User: The target is a DUF2642 domain-containing protein from Bacillaceae.

Target sequence: MISSVEPFLFQTLQSTLGQHVVIQTTKGSMRGRLTDVKPDHLTLQMEDATFLIRTQEIVWVLPKA

Starting minibinder: SKREKVEAFVKEMINILADLSKKAGKRLRRIVEEEDDEIDFENPRLAGIQILLLALRVPKKVPTKDREAKDRTLQKLKDAYNEFMRKN

The two are predicted to dock like this:
Amino acid sequence: MISSVEPFLFQTLQSTLGQHVVIQTTKGSMRGRLTDVKPDHLTLQMEDATFLIRTQEIVWVLPKA
Amino acid sequence: SKREKVEAFVKEMINILADLSKKAGKRLRRIVEEEDDEIDFENPRLAGIQILLLALRVPKKVPTKDREAKDRTLQKLKDAYNEFMRKN
């Protein structure tokens, strides 16, 4: 759902690169550092794992302090 | 106060969405109420980004002929966000 037709959303997400975020997905929420923002996925770095989350699975993203 | 500024911004964003669709405005209100512990009302710059990202994800059931209304709404959200960030 973060599609090429919403460039402002994409730009805003890019501005949060490196920050800790909460991502609400269709299957639950995840927390970690946002390390990459691509049109088709986000990359979330957790303590012991790296997750690629497809944009169609994302409900919303909240950057944290 | 910082909280009052953030709450005013939330209300403005809800109103912008409500002009497009009453359901859209109500949905943002519900999400903000449900996520009030994740939103940093004492940090206006962070809260501004948080509220914008929530508002941009609110789904809308708008017919194809209303594409221009969706684009105007998106621009209004962007303008309100930019003004909020300029002041904070």

Model: All structures and effects discussed here are computed predictions, plausible but untested.

User: The first round is p.Leu53Lys in binder helix 3, where leucine rests against target Thr12, Leu13 and Pro63. What happens?

Model: This is predicted to diminish binding sharply, so the starting design remains the baseline. No reliable complex emerges, probably because this largely nonpolar patch cannot accommodate a charge.

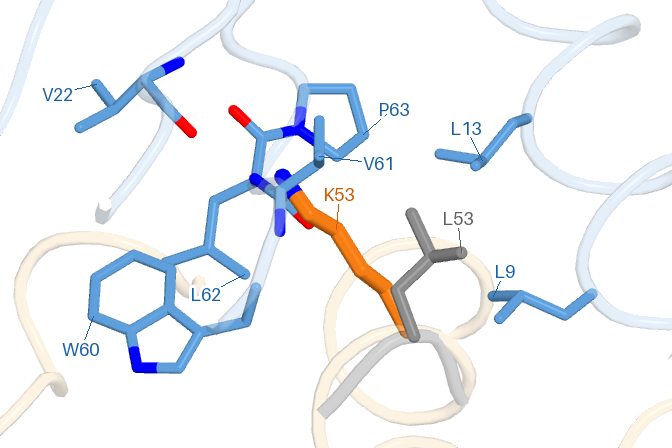
Binder p.Leu53Lys is overlaid on the earlier pose near target Leu13 and Pro63, with the old side chain gray, the new orange and target residues blue. Throughout, dashed lines are the polar contacts of just the one model drawn; the text follows the consensus of the predictions, so the two can differ.

User: What about p.Ile31Val, p.Glu35Thr and p.Leu56Val? Binder Ile31 grazes target Trp60, Glu35 leans on it, and Leu56 meets target Phe8 and Leu9.

Model: Predicted binding holds level, and the baseline stays. Those contacts survive, and binder Thr35 and Glu38 reach target Leu62, perhaps offsetting binder Arg57 losing target Val59 and Trp60.

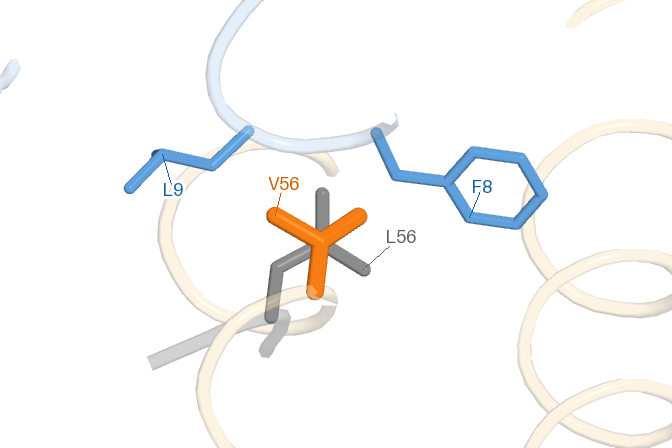
Binder p.Leu56Val appears beside target Phe8 and Leu9.

User: And p.Leu56Ile alone, at that same contact with target Phe8 and Leu9?

Model: The replacement is predicted to diminish binding and is dropped. Isoleucine loses target Phe8, which both leucine and valine reach, so side-chain shape seems to matter beyond hydrophobicity.

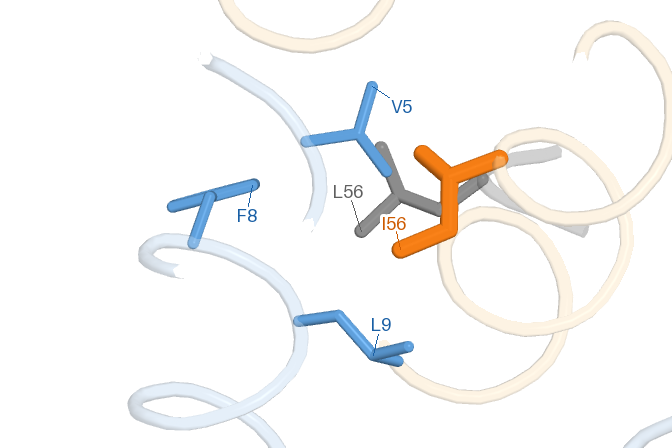
Binder p.Leu56Ile is shown with target Val5, Phe8 and Leu9.

User: How about p.Ile49Thr, p.Leu53Val and p.Leu74Ile? Binder Ile49 touches target Pro63, Leu53 covers target Thr12, Leu13 and Pro63, and Leu74 brushes target Phe8.

Model: Together they are predicted to diminish binding greatly, and none is kept. The binder cannot be placed with confidence. Smaller side chains may leave the patch around target Pro63 uncovered, though no single replacement can be blamed.

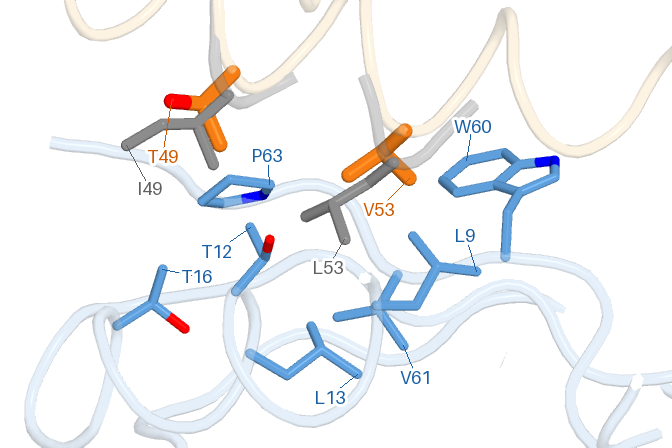
Binder p.Leu53Val and p.Ile49Thr appear near target Thr12, Leu13 and Pro63.

User: Next come p.Glu38Tyr, p.Leu46Tyr and p.Leu56Phe. Binder Glu38 forms salt bridges with target Arg31 and Lys64, Leu46 lies along target Pro63 to Ala65, and Leu56 meets target Phe8 and Leu9.

Model: Expected binding is severely diminished, leaving the baseline in place. There is no dependable pose to inspect, but lost charge pairing and crowding by three aromatic rings are both plausible causes.

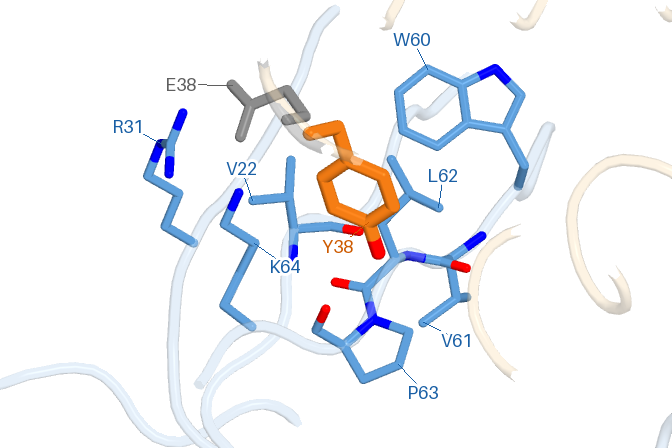
Binder p.Glu38Tyr is overlaid on the earlier pose beside target Arg31 and Lys64.

User: What does p.Ile49Leu do, where binder isoleucine touches target Pro63?

Model: It is predicted to boost binding and joins the baseline. Leucine still touches Pro63, while binder Leu52 eases away from target Thr12. These contacts do not explain the gain.

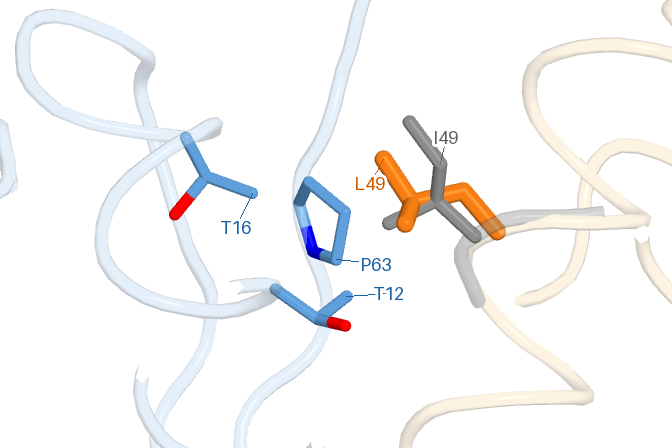
Binder p.Ile49Leu is shown with target Thr12, Thr16 and Pro63.

User: And p.Gln50Val? Binder Gln50 sits against target Leu62 and Pro63 and hydrogen-bonds to the latter's backbone.

Model: Valine is predicted to diminish binding steeply, so glutamine stays. No convincing complex forms. The shorter, nonpolar side chain cannot make that hydrogen bond, which may anchor the helix.

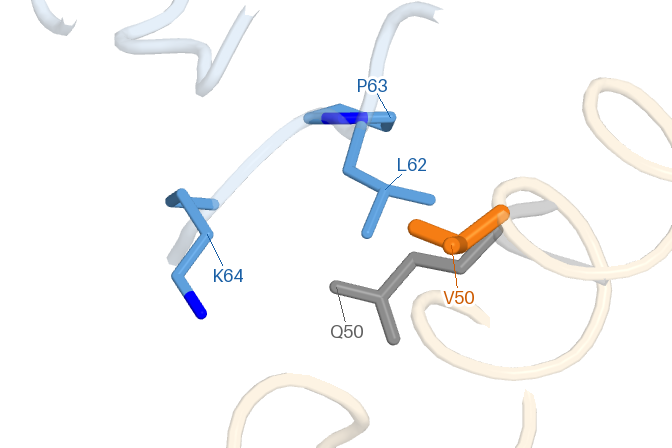
Binder p.Gln50Val is overlaid on the earlier pose near target Leu62, Pro63 and Lys64.

User: This round combines p.Glu38Tyr, p.Leu49Ser and p.Leu56Phe. The old residues respectively meet target Arg31 and Lys64, Pro63, and Phe8 and Leu9.

Model: Modelled binding is greatly diminished, and the set is discarded. The binder's placement is uncertain. Two replacements recur from an earlier unfavorable set and may be responsible, but serine also removes nonpolar surface beside target Pro63.

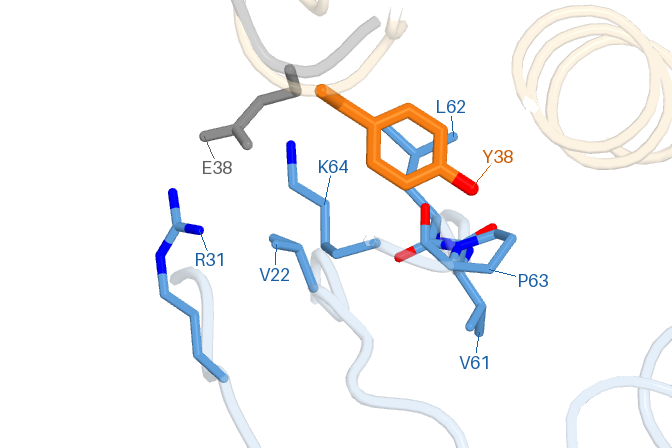
Binder p.Glu38Tyr is superimposed on the earlier pose near target Arg31, Leu62 and Lys64.

User: What of p.Glu35Phe, p.Leu46Gly and p.Leu49Val? Binder Glu35 contacts target Trp60, Leu46 spans target Pro63 to Ala65, and Leu49 touches Pro63.

Model: These are predicted to diminish binding substantially, so the baseline stands. Binder Phe35 reaches target Gln24, Val59 and Trp60, and Val49 adds target Thr16, but Gly46 makes little contact. The pose shifts and binder Glu38 loses both salt bridges. Binder Asp40 pairs with target Lys64 instead, apparently without making up the loss.

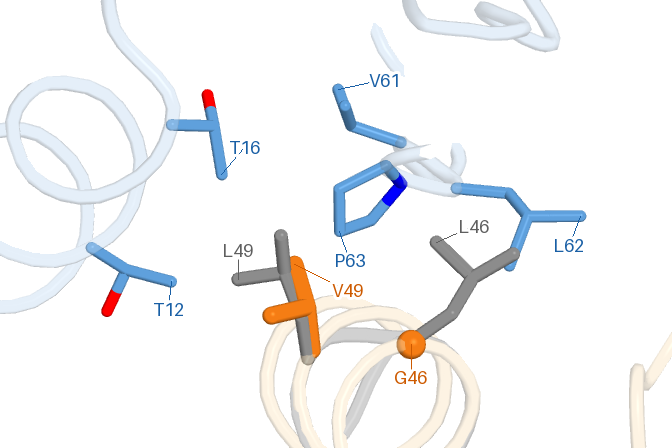
Binder p.Leu49Val and p.Leu46Gly appear near target Thr16, Leu62 and Pro63, with the old binder laid onto the new pose.

User: How do p.Leu54Ile, p.Arg57Phe and p.Lys60Ala fare? Binder Leu54 touches target Trp60 and Leu62. Binder Arg57 meets target Leu9 and Trp60 and hydrogen-bonds to the backbone of Ile58 and Val59, while binder Lys60 has no steady partner.

Model: The trio is predicted to boost binding and is carried forward. Binder Phe57 nestles among target Leu9, Leu13 and Ile58 through Val61. Binder Ile54 keeps only target Leu62, Ala60 skims target Val5, Glu6 and Leu9, and binder Lys61 now bonds to the target Ile58 backbone. A ring plausibly suits this greasy surface between helix and strand, though its contribution is not isolated.

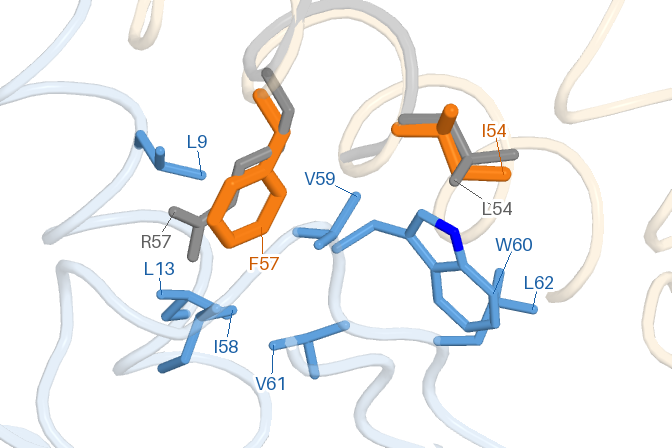
Binder p.Arg57Phe and p.Leu54Ile are shown with target Leu9, Leu13 and Ile58 through Leu62.

User: Consider p.Thr64Ser, p.Arg67Tyr and p.Lys70Leu. Binder Thr64, in a loop, has no lasting contact. In helix 4, Arg67 touches target Ile2 and Ser3, while Lys70 touches target Ser3 and Val5 and pairs with Glu6.

Model: Predicted binding hardly moves, and the baseline is retained. None of the new residues holds the target steadily, although binder Leu52 regains target Phe8. The lost contacts, salt bridge included, seem dispensable.

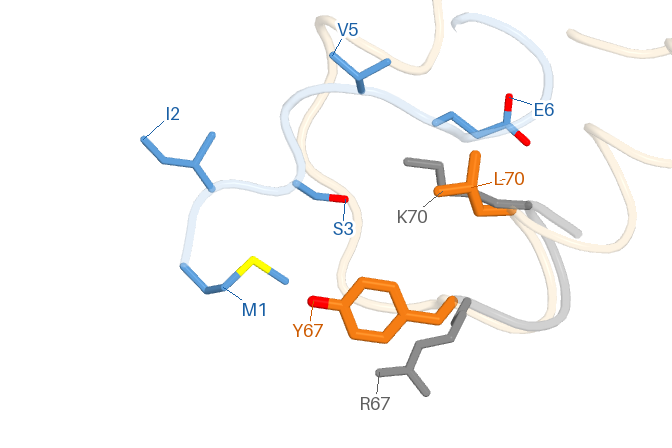
Binder p.Arg67Tyr and p.Lys70Leu appear near target Ile2, Ser3, Val5 and Glu6.

User: And p.Leu52Tyr, where binder leucine only grazes target Phe8 and Thr12?

Model: Binding is expected to stay similar, so leucine remains. Tyrosine settles against target Thr12, while gains and losses elsewhere may cancel.

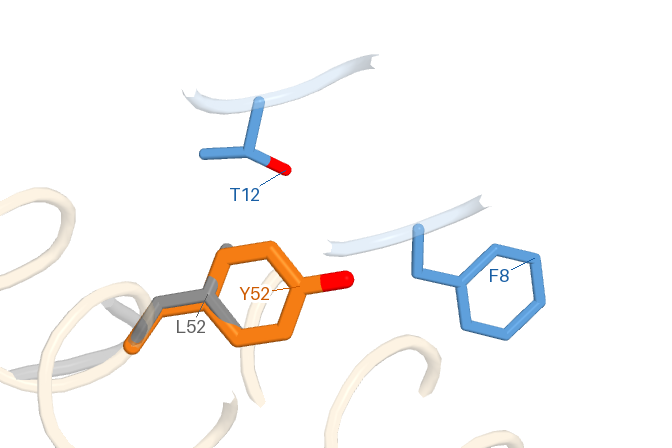
Binder p.Leu52Tyr is shown beside target Phe8 and Thr12.

User: What about p.Arg67Glu, reversing the binder's charge next to target Ile2 and Ser3?

Model: It leaves predicted binding essentially unchanged and is not adopted. Glutamate touches target Ser3 and hydrogen-bonds to its backbone. Charge appears unimportant here.

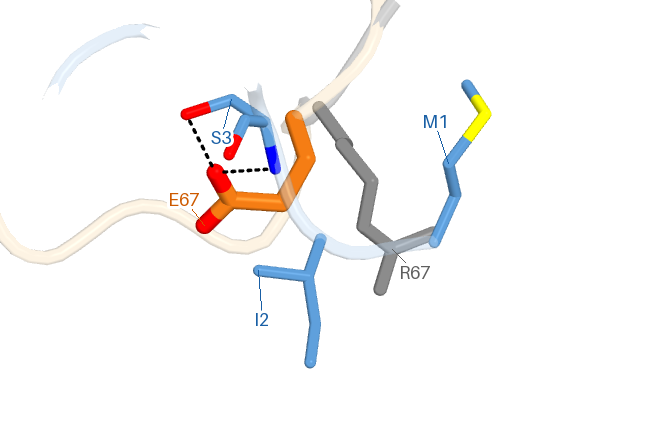
Binder p.Arg67Glu appears with target Met1, Ile2 and Ser3.

User: Next are p.Ile54Leu, p.Pro59Leu and p.Ala60Val. Binder Ile54 touches target Leu62, Pro59 touches target Val5, and Ala60 skims target Val5, Glu6 and Leu9.

Model: This combination is predicted to boost binding and becomes the baseline. Binder Leu54 recovers target Trp60, Leu59 keeps target Val5, and Val60 sits firmly against all three of alanine's neighbors. Fuller packing may help, as may removing a proline from a helix, but the effects cannot be separated.

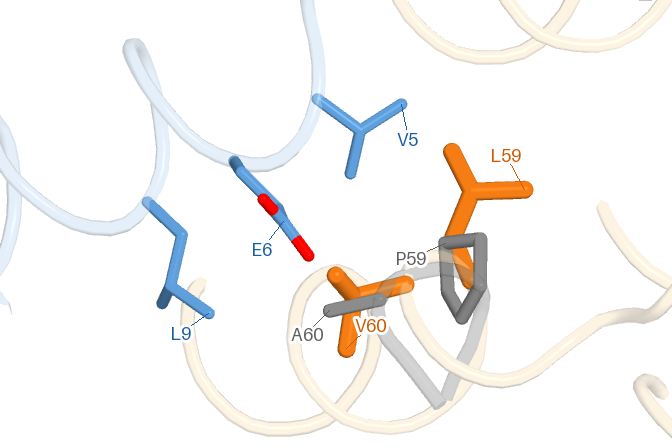
Binder p.Ala60Val and p.Pro59Leu are shown with target Val5, Glu6 and Leu9.

User: How about p.Asp37Gln, p.Leu46Gln and p.Phe57Tyr? Binder Asp37 brushes target Lys64, Leu46 lines target Pro63 to Ala65, and Phe57 contacts target Leu9, Leu13 and Ile58 through Val61.

Model: Computed binding is about equal, so the baseline holds. Binder Gln37 remains peripheral, Tyr57 loses target Leu13, and Gln46 hydrogen-bonds to target Gln19 and the Pro63 backbone. New polar contacts may compensate for lost nonpolar ones.

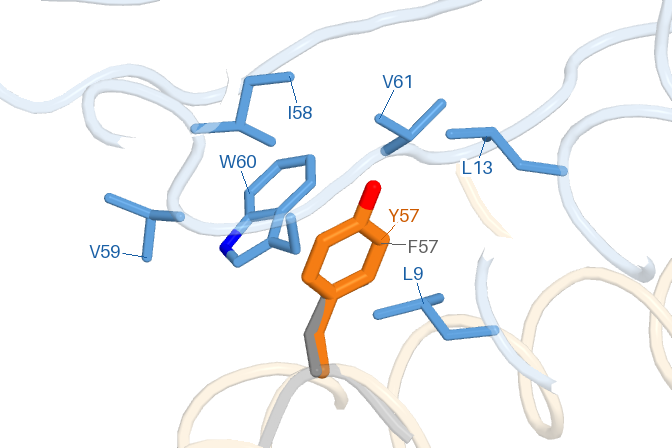
Binder p.Phe57Tyr appears among target Leu9, Leu13 and Ile58 through Val61.

User: And p.Leu49Phe, p.Leu52Met and p.Arg67Pro? Binder Leu49 meets target Pro63, Leu52 grazes target Phe8 and Thr12, and Arg67 touches target Ile2.

Model: No real change in binding is predicted, and none is kept. Binder Phe49 adds target Thr12 and Thr16, Met52 brushes target Phe8, and Pro67 covers target Met1 to Ser3. Binder Leu46 and Gln50 lose packing against target Pro63, possibly balancing those gains.

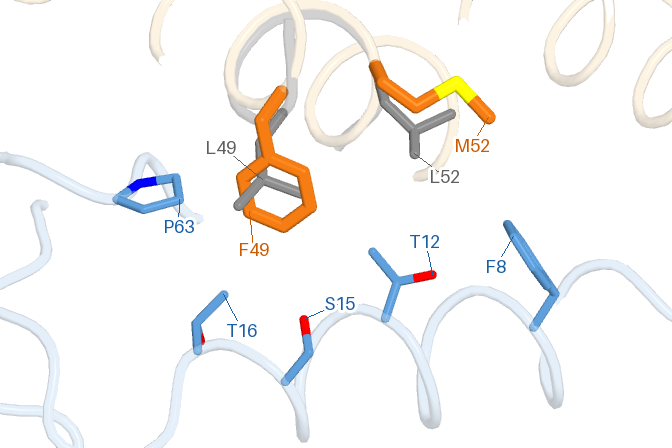
Binder p.Leu49Phe and p.Leu52Met are shown near target Phe8, Thr12, Thr16 and Pro63.

User: Which design ranks highest, and what does this target want?

Model: The best variant differs from the start by p.Ile49Leu, p.Arg57Phe, p.Pro59Leu and p.Lys60Val, which together are predicted to boost binding greatly, with a confidently modelled interface.

Its sequence is: SKREKVEAFVKEMINILADLSKKAGKRLRRIVEEEDDEIDFENPRLAGLQILLLALFVLVKVPTKDREAKDRTLQKLKDAYNEFMRKN

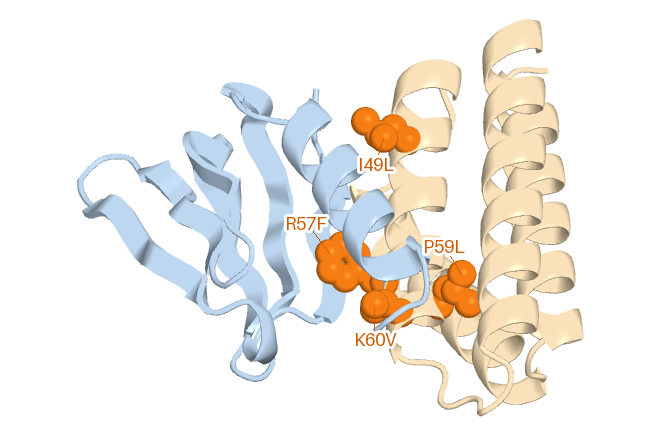
The whole complex shows the target in pale blue and the binder in pale orange, with side chains that differ from the start as orange spheres.

The predictions favor a largely nonpolar face on binder helix 3. Leucines at 49 and 53 cover target Pro63, Leu54 meets target Trp60 and Leu62, and Leu56 meets target Phe8 and Leu9. The favored combinations also put an aromatic ring at binder position 57, between the target's helix and strand, and leucine and valine at 59 and 60, beside target Val5.

Polar contacts flank this face. The predictions favor binder Gln50 for its hydrogen bond to the target backbone, and probably Glu38 opposite target Arg31 and Lys64, although that glutamate is never replaced alone. Binder positions 52 and 67 appear permissive, and 46 accepts glutamine in one combination.

In the binder, the predictions argue against lysine at 53, valine at 50 and isoleucine at 56. With less certainty about the individual causes, they also disfavor sets that shrink position 49 along with 46 or 53, or that put aromatic rings at both 38 and 56.